User: The target is an antifungal protein from Fusarium.

Target sequence: MHFAAVLTAATALAMGASADANADASPEPHSKPGPYESVISARIWGSRDCGGHGNALNYGELTLRGIDNNECHKFEHKIKSVHQYSHADHCKLVLYHDDRCKHGKHIKDGQCRETLRRFRSYRVECK

Starting nanobody: DVQLVESGGGLVQAGGSLRLSCAASGFFNSNYRGYWGRQAPGKGREWVSFMSGSGKHTAYASSVKGRFTISRDNAKNTLYLQMNNLKPEDTALYYCAKQAIIGWEGGELSWGQGTQVTVSS

Here is the predicted structure of the unmutated complex.
């Protein structure tokens, strides 16, 4: 199942995208994700344990798309845990304690990555 | 919760240019992606252009690539679409949208009411 075909049609569609919308983005197995394709899905939290003790400080879903590739983004809130649900092939989410994406660690699907400090920035890296 | 107001549409001769603006109430920074779409009479909506939160990455529909340029000024909470070499088939109601990278329910798009662009031959 191609993430591009499903996610492009479902998540970008305030626009009623169709097969024609994907004509220029012919899928090749090893090509970069299309700009509209969802490549990372995660939940972010201001508390540790990714909501293990309740829904307090749930700051919503982080959805990264192909157009976000290699862009450093700053978190607007103090984030202490991230639970990644999915990733596209050849893409990884990297979390940083600094706000310039200098030194970070990637996260796996199903993993709750947490910290006693805070995460300050994030970046998706797709090869 | 965010309101978007498009402006800059109008009647223009084929080969002409227009610059559309999209003013966003509320916060518009690098954590928000920008979009332009359009809907011709009797047709479905189609994508025109998509821009990353930083503005460094852009994408265009093949029908407008090379003629249209998306840009943003985050200090003014404004998204732009420069449209050059306009053709009659570009006639449509043009909409902008803003999408938070972090949001609820998968980053829903919120669209403005649109600005009409009519290209005469």

Reply: All structures and binding effects here are predicted by computation, not measured in a laboratory.

User: The first candidate is I102G in the binder's CDR3, numbering sequentially along the chain. What happens?

Reply: I102 nestles among the target's I44, L62, F75 and Y122. The glycine variant is expected to be a far weaker binder than the starting design, which remains the incumbent. No reliable pose emerges, probably because glycine leaves this hydrophobic patch unfilled.

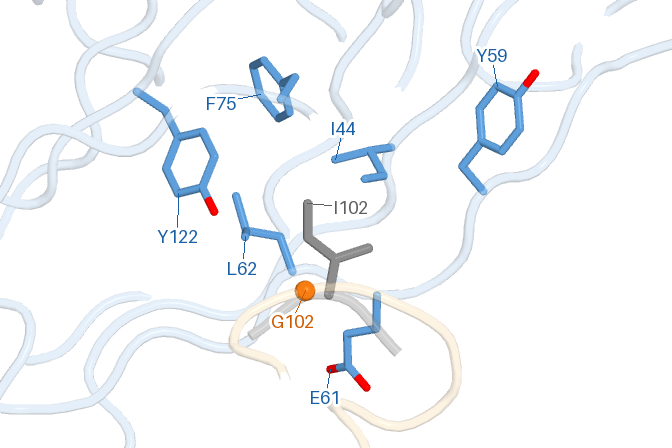
I102G near the target's I44, L62, F75 and Y122, with the old side chain gray, the new residue orange and target residues blue. Dashes in these pictures mark polar contacts in a single prediction; the text follows the consensus of the predictions, so the two can differ.

User: What about R33L in CDR1?

Reply: R33 forms a salt bridge with the target's D68, hydrogen-bonds to the T63 backbone and lies against R65 despite their like charges. Leucine is predicted to destabilize the complex severely. Its binding geometry is uncertain, but a nonpolar side chain cannot supply those polar bonds, which likely explains the loss.

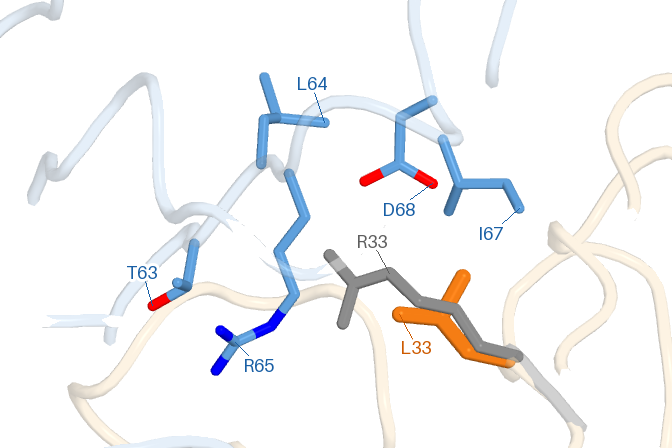
R33L laid onto the earlier pose, beside the target's T63, R65 and D68.

User: And W104N in CDR3?

Reply: W104 rests on the target's N58, Y59 and G60. The change is computed to be about neutral, so the incumbent stays. Asparagine finds no lasting contact, and the binder's I101 loses its packing on target Y122. The tryptophan apparently contributes little for its size.

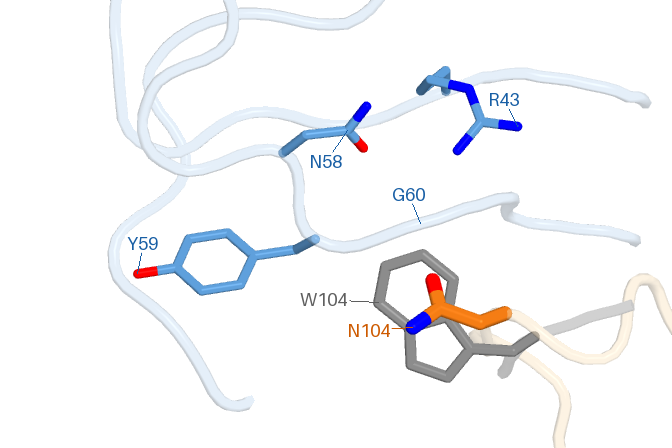
W104N beside the target's N58, Y59 and G60.

User: How does Y35D in CDR1 fare?

Reply: The binder's Y35 sits against the target's Y36. Aspartate is computed to be highly unfavorable, and the binder can no longer be placed with confidence. A short, charged group is probably a poor substitute for an aromatic contact.

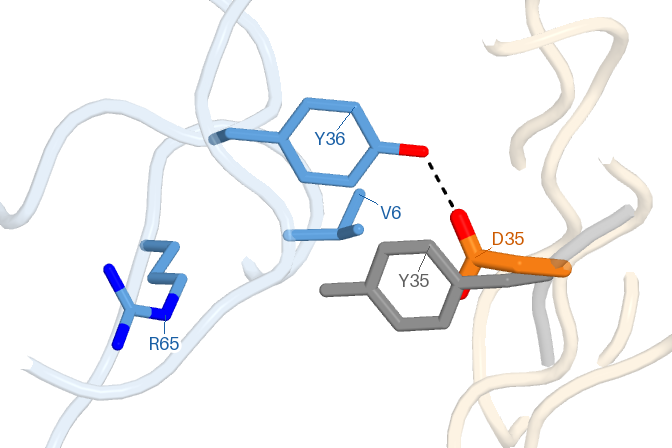
Y35D with the target's V6, Y36 and R65.

User: What does S54L do in CDR2?

Reply: S54 hydrogen-bonds to the target's E71 through both backbone and side chain. Leucine is predicted to stabilize the complex, and this candidate becomes the incumbent. In a shifted pose, L54 keeps the backbone bond and lies against the target's E71 and H73. The added packing seems to outweigh losing the bonds to E71 from the serine hydroxyl and the binder's H57.

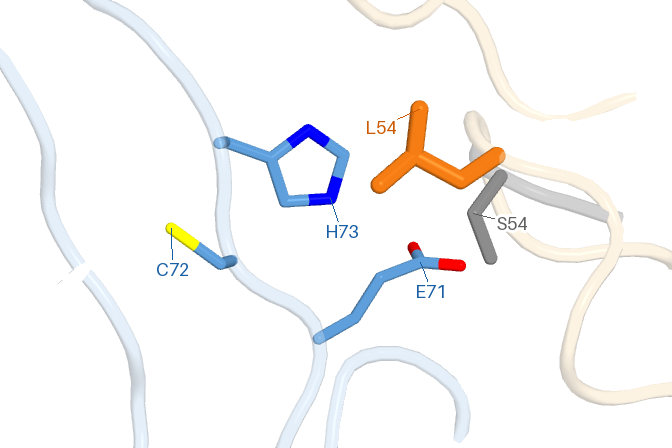
S54L beside the target's E71, C72 and H73.

User: With L54 in place, what about N31G in CDR1?

Reply: N31 now only grazes the target's E76 and Y122. This candidate is expected to be a weaker binder. Glycine makes no stable contact and the pose moves. Such light contacts hardly explain the loss, though glycine may loosen the loop.

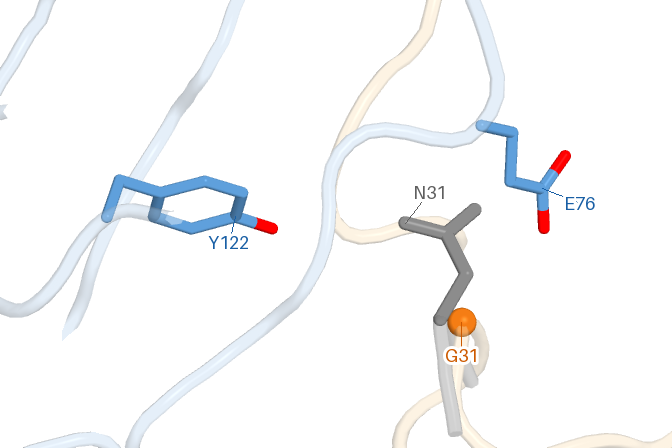
N31G near the target's E76 and Y122.

User: How about H57N in CDR2?

Reply: H57 leans on the target's I67 and hydrogen-bonds to its backbone. The change is computed to be favorable and joins S54L in the incumbent. N57 keeps those contacts and adds a bond to the target's N69 backbone, while the binder's G55 backbone gains one to E71. The compact amide probably fits this target loop more closely than the ring does.

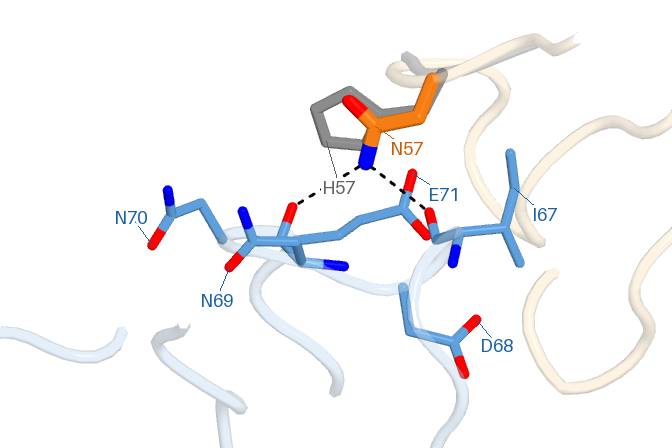
H57N with the target's I67, N69 and E71.

User: What happens next door, with T58A?

Reply: T58 brushes the target's I67. Alanine is predicted to leave the complex about as stable, and is not kept. The pose shifts but the contact stays marginal, suggesting that the threonine side chain adds little.

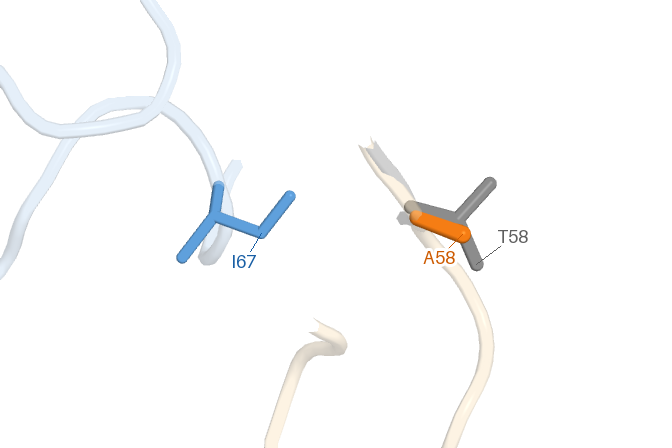
T58A near the target's I67, with the old binder laid onto the new pose.

User: And L54R?

Reply: L54 contacts the target's E71 and H73, with a backbone bond to E71. The arginine variant is expected to be a comparable binder, so leucine stays. R54 retains those contacts and adds a hydrogen bond to the target's C72 backbone. Across serine, leucine and arginine, having enough side chain to pack seems to matter more than charge.

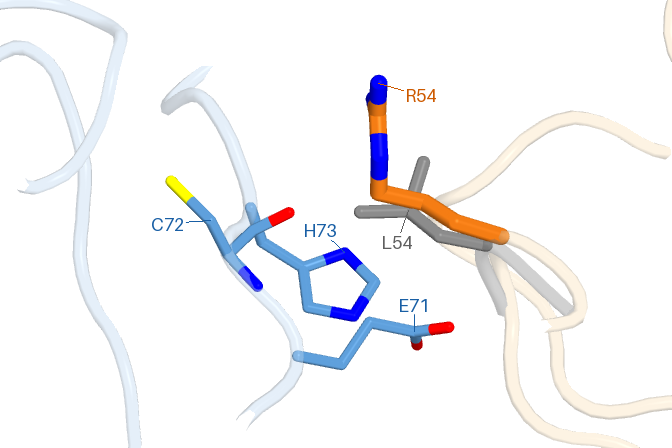
L54R by the target's E71, C72 and H73, with the old binder laid onto the new pose.

User: What does R33K do?

Reply: In the incumbent, R33 touches the target's R65, I67 and D68, with its salt bridge to D68 and its bond to the T63 backbone. Lysine is predicted to destabilize the complex greatly. It preserves the salt bridge but loses the T63 bond and the packing on D68. Positive charge alone appears insufficient without arginine's broad, hydrogen-bonding guanidinium group.

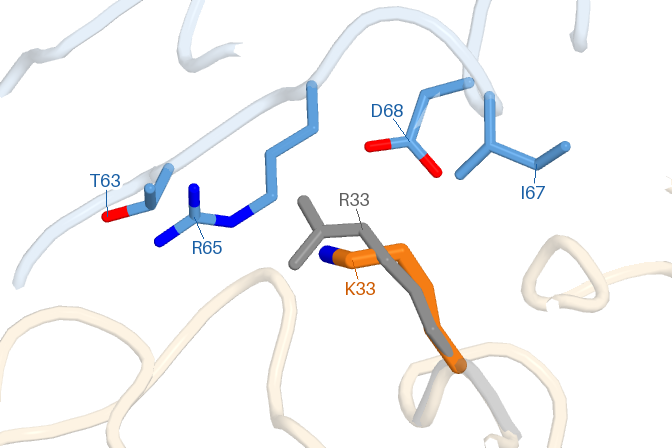
R33K among the target's T63, R65, I67 and D68, with the old binder laid onto the new pose.

User: How does G106L in CDR3 fare?

Reply: G106 lies just within reach of the target's E61, T63 and R65. Leucine is computed to be strongly unfavorable. There is no dependable pose to inspect, but a bulky side chain may crowd the target strand or prevent a turn that glycine allows.

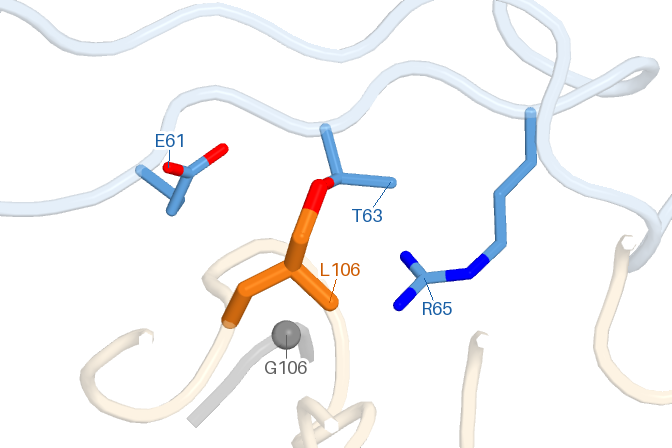
G106L beside the target's E61, T63 and R65.

User: And L109P in the same loop?

Reply: L109 has no persistent contact with the target. The proline variant is expected to be a stronger binder and becomes the incumbent, retaining S54L and H57N. P109 settles against the target's Y36. That contact may account for the gain, and proline's ring may also stiffen CDR3 in a useful shape.

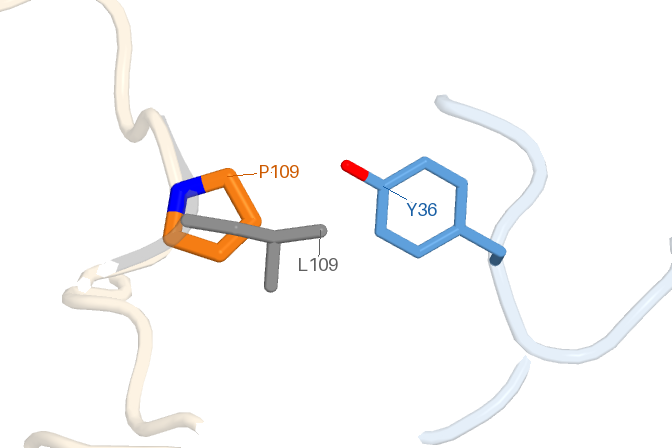
L109P beside the target's Y36, with the old binder laid onto the new pose.

User: What about R33Y?

Reply: R33 still links the target's T63 backbone and D68 while touching R65 and I67. With tyrosine, a much weaker binder is expected. Y33 keeps the packing and hydrogen-bonds to D68 and the T63 and R65 backbones, and the binder's F50 gains contact with R65. However, the salt bridge disappears, as do backbone bonds from the binder's G53, L54 and K56 to target E71. The ring probably disturbs CDR2 as well as removing the charge.

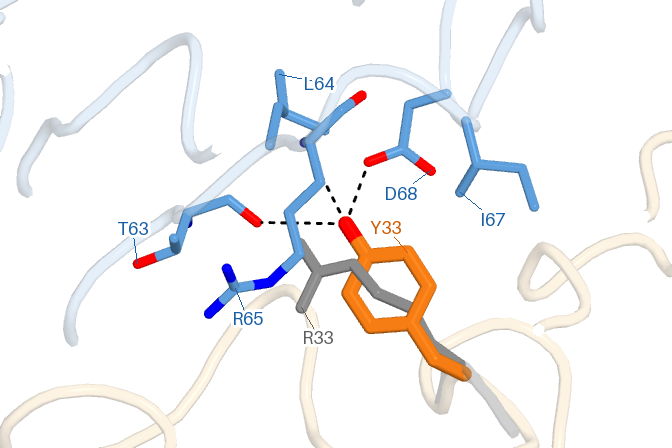
R33Y among the target's T63, R65, I67 and D68.

User: What comes of T58F?

Reply: T58 has only its glancing contact with the target's I67. The change is computed to be unfavorable. F58 engages I67 no further, and in the altered pose the binder's I101 gains target L64 while P109 leaves Y36. Since alanine is tolerated, added bulk is the likely problem.

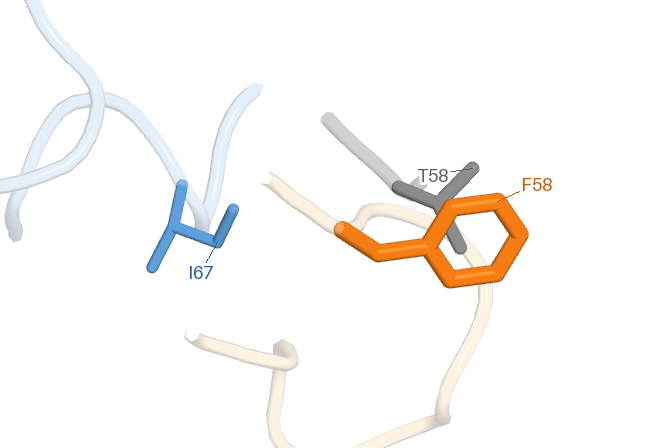
T58F near the target's I67.

User: How about I101N in CDR3?

Reply: I101 pairs backbone to backbone with the target's T63 and presses against H73 and Y122. Asparagine is predicted to destabilize the complex. It keeps the backbone pairing, touches L64 and hydrogen-bonds to H73 and Y122. As the pose moves, the binder's N31 gains bonds to the target's Y122 and K74 backbone, but L54 parts from target H73 and P109 from Y36. The new polar bonds apparently do not repay the lost nonpolar packing.

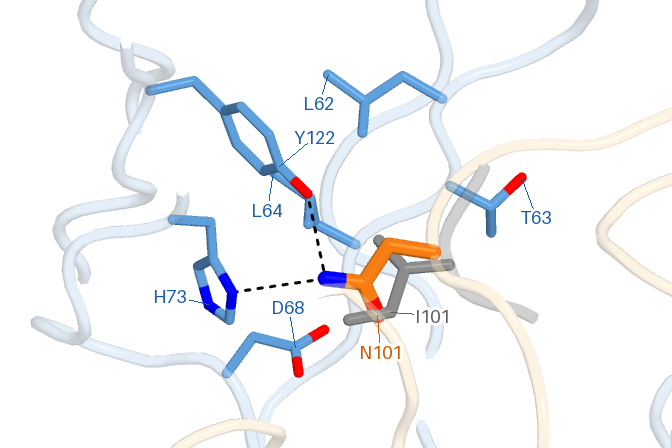
I101N with the target's T63, L64, H73 and Y122.

User: And G53L in CDR2?

Reply: G53 bonds through its backbone to the target's E71. This candidate is expected to be a weaker binder. L53 keeps that bond and reaches target H73, but the pose shifts. The binder loses L54's packing on H73, R33's packing on D68 and Q99's hydrogen bond to R65, so leucine seems to gain its contact at other residues' expense.

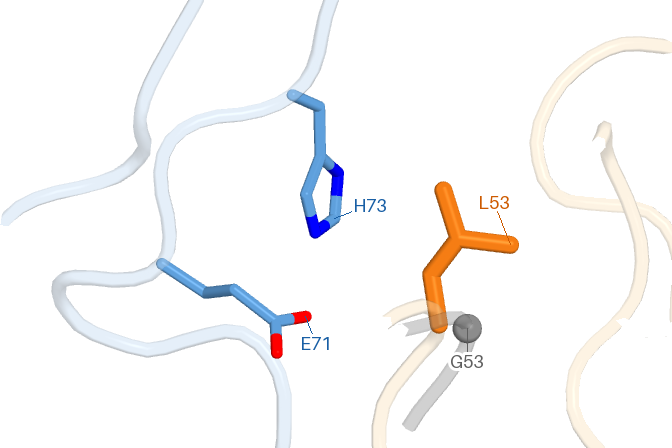
G53L beside the target's E71 and H73.

User: What does N31G do on the present incumbent?

Reply: Here N31 merely skims the target's Y122. Glycine is again computed to be unfavorable. It holds no contact, the pose moves, and the binder's P109 comes away from target Y36. A loss in both backgrounds suggests that N31 helps shape CDR1.

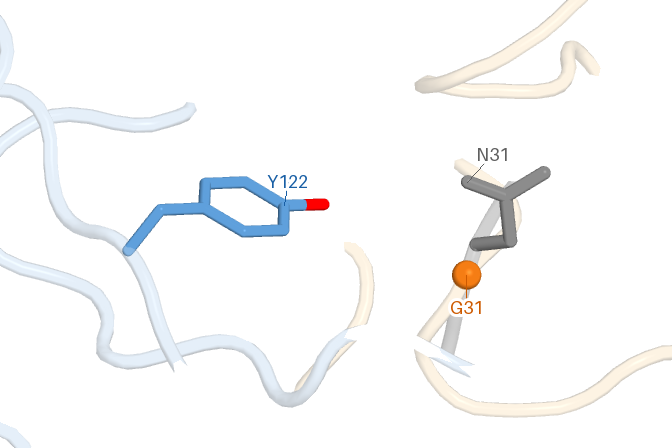
N31G near the target's Y122.

User: And W104I?

Reply: W104 still covers the target's N58, Y59 and G60. Isoleucine is predicted to neither stabilize nor destabilize the complex appreciably, so the incumbent stands. The pose shifts and I104 makes no sustained contact. As with asparagine, the tryptophan's packing looks dispensable.

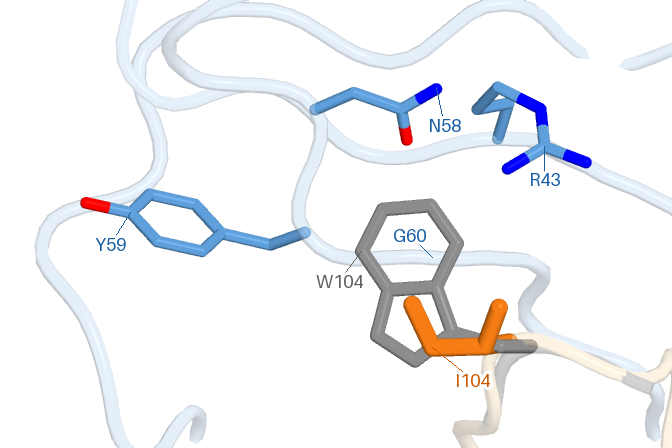
W104I beside the target's N58, Y59 and G60.

User: Which design is best overall?

Reply: The incumbent carrying S54L, H57N and L109P is expected to be a far stronger binder than the start, and its interface is predicted with confidence.

Final sequence: DVQLVESGGGLVQAGGSLRLSCAASGFFNSNYRGYWGRQAPGKGREWVSFMSGLGKNTAYASSVKGRFTISRDNAKNTLYLQMNNLKPEDTALYYCAKQAIIGWEGGEPSWGQGTQVTVSS

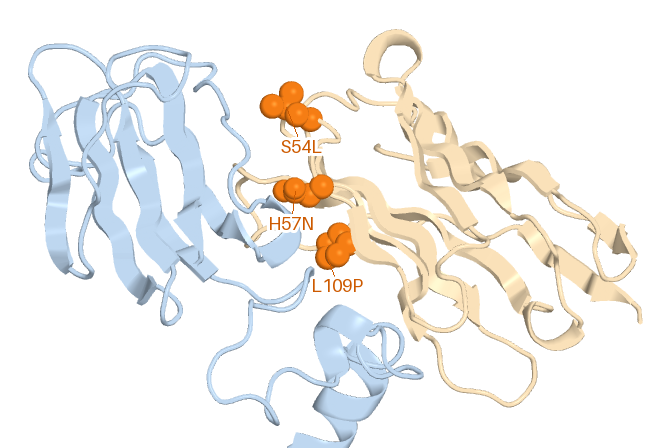
The final complex, with the target pale blue, the binder pale orange and the side chains that differ from the start as orange spheres.

User: What does this target want from a binder?

Reply: The predictions favor a CDR3 whose backbone pairs with the target strand at E61 and T63, with nonpolar I101 against the target's H73 and Y122, and I102 filling the hydrophobic patch around I44, L62 and F75. They strongly prefer arginine at binder position 33, reaching both D68 and the T63 backbone, over leucine, lysine or tyrosine. Against the target's Y36, they favor an aromatic ring at 35 and proline at 109. In CDR2, they favor backbone bonds to target E71, a side chain long enough to pack at 54 and a small amide at 57.

The predictions argue against bulk at binder positions 53, 58 and 106, glycine at 31 or 102, aspartate at 35 and asparagine at 101. Position 104 appears tolerant, even though its tryptophan touches the target.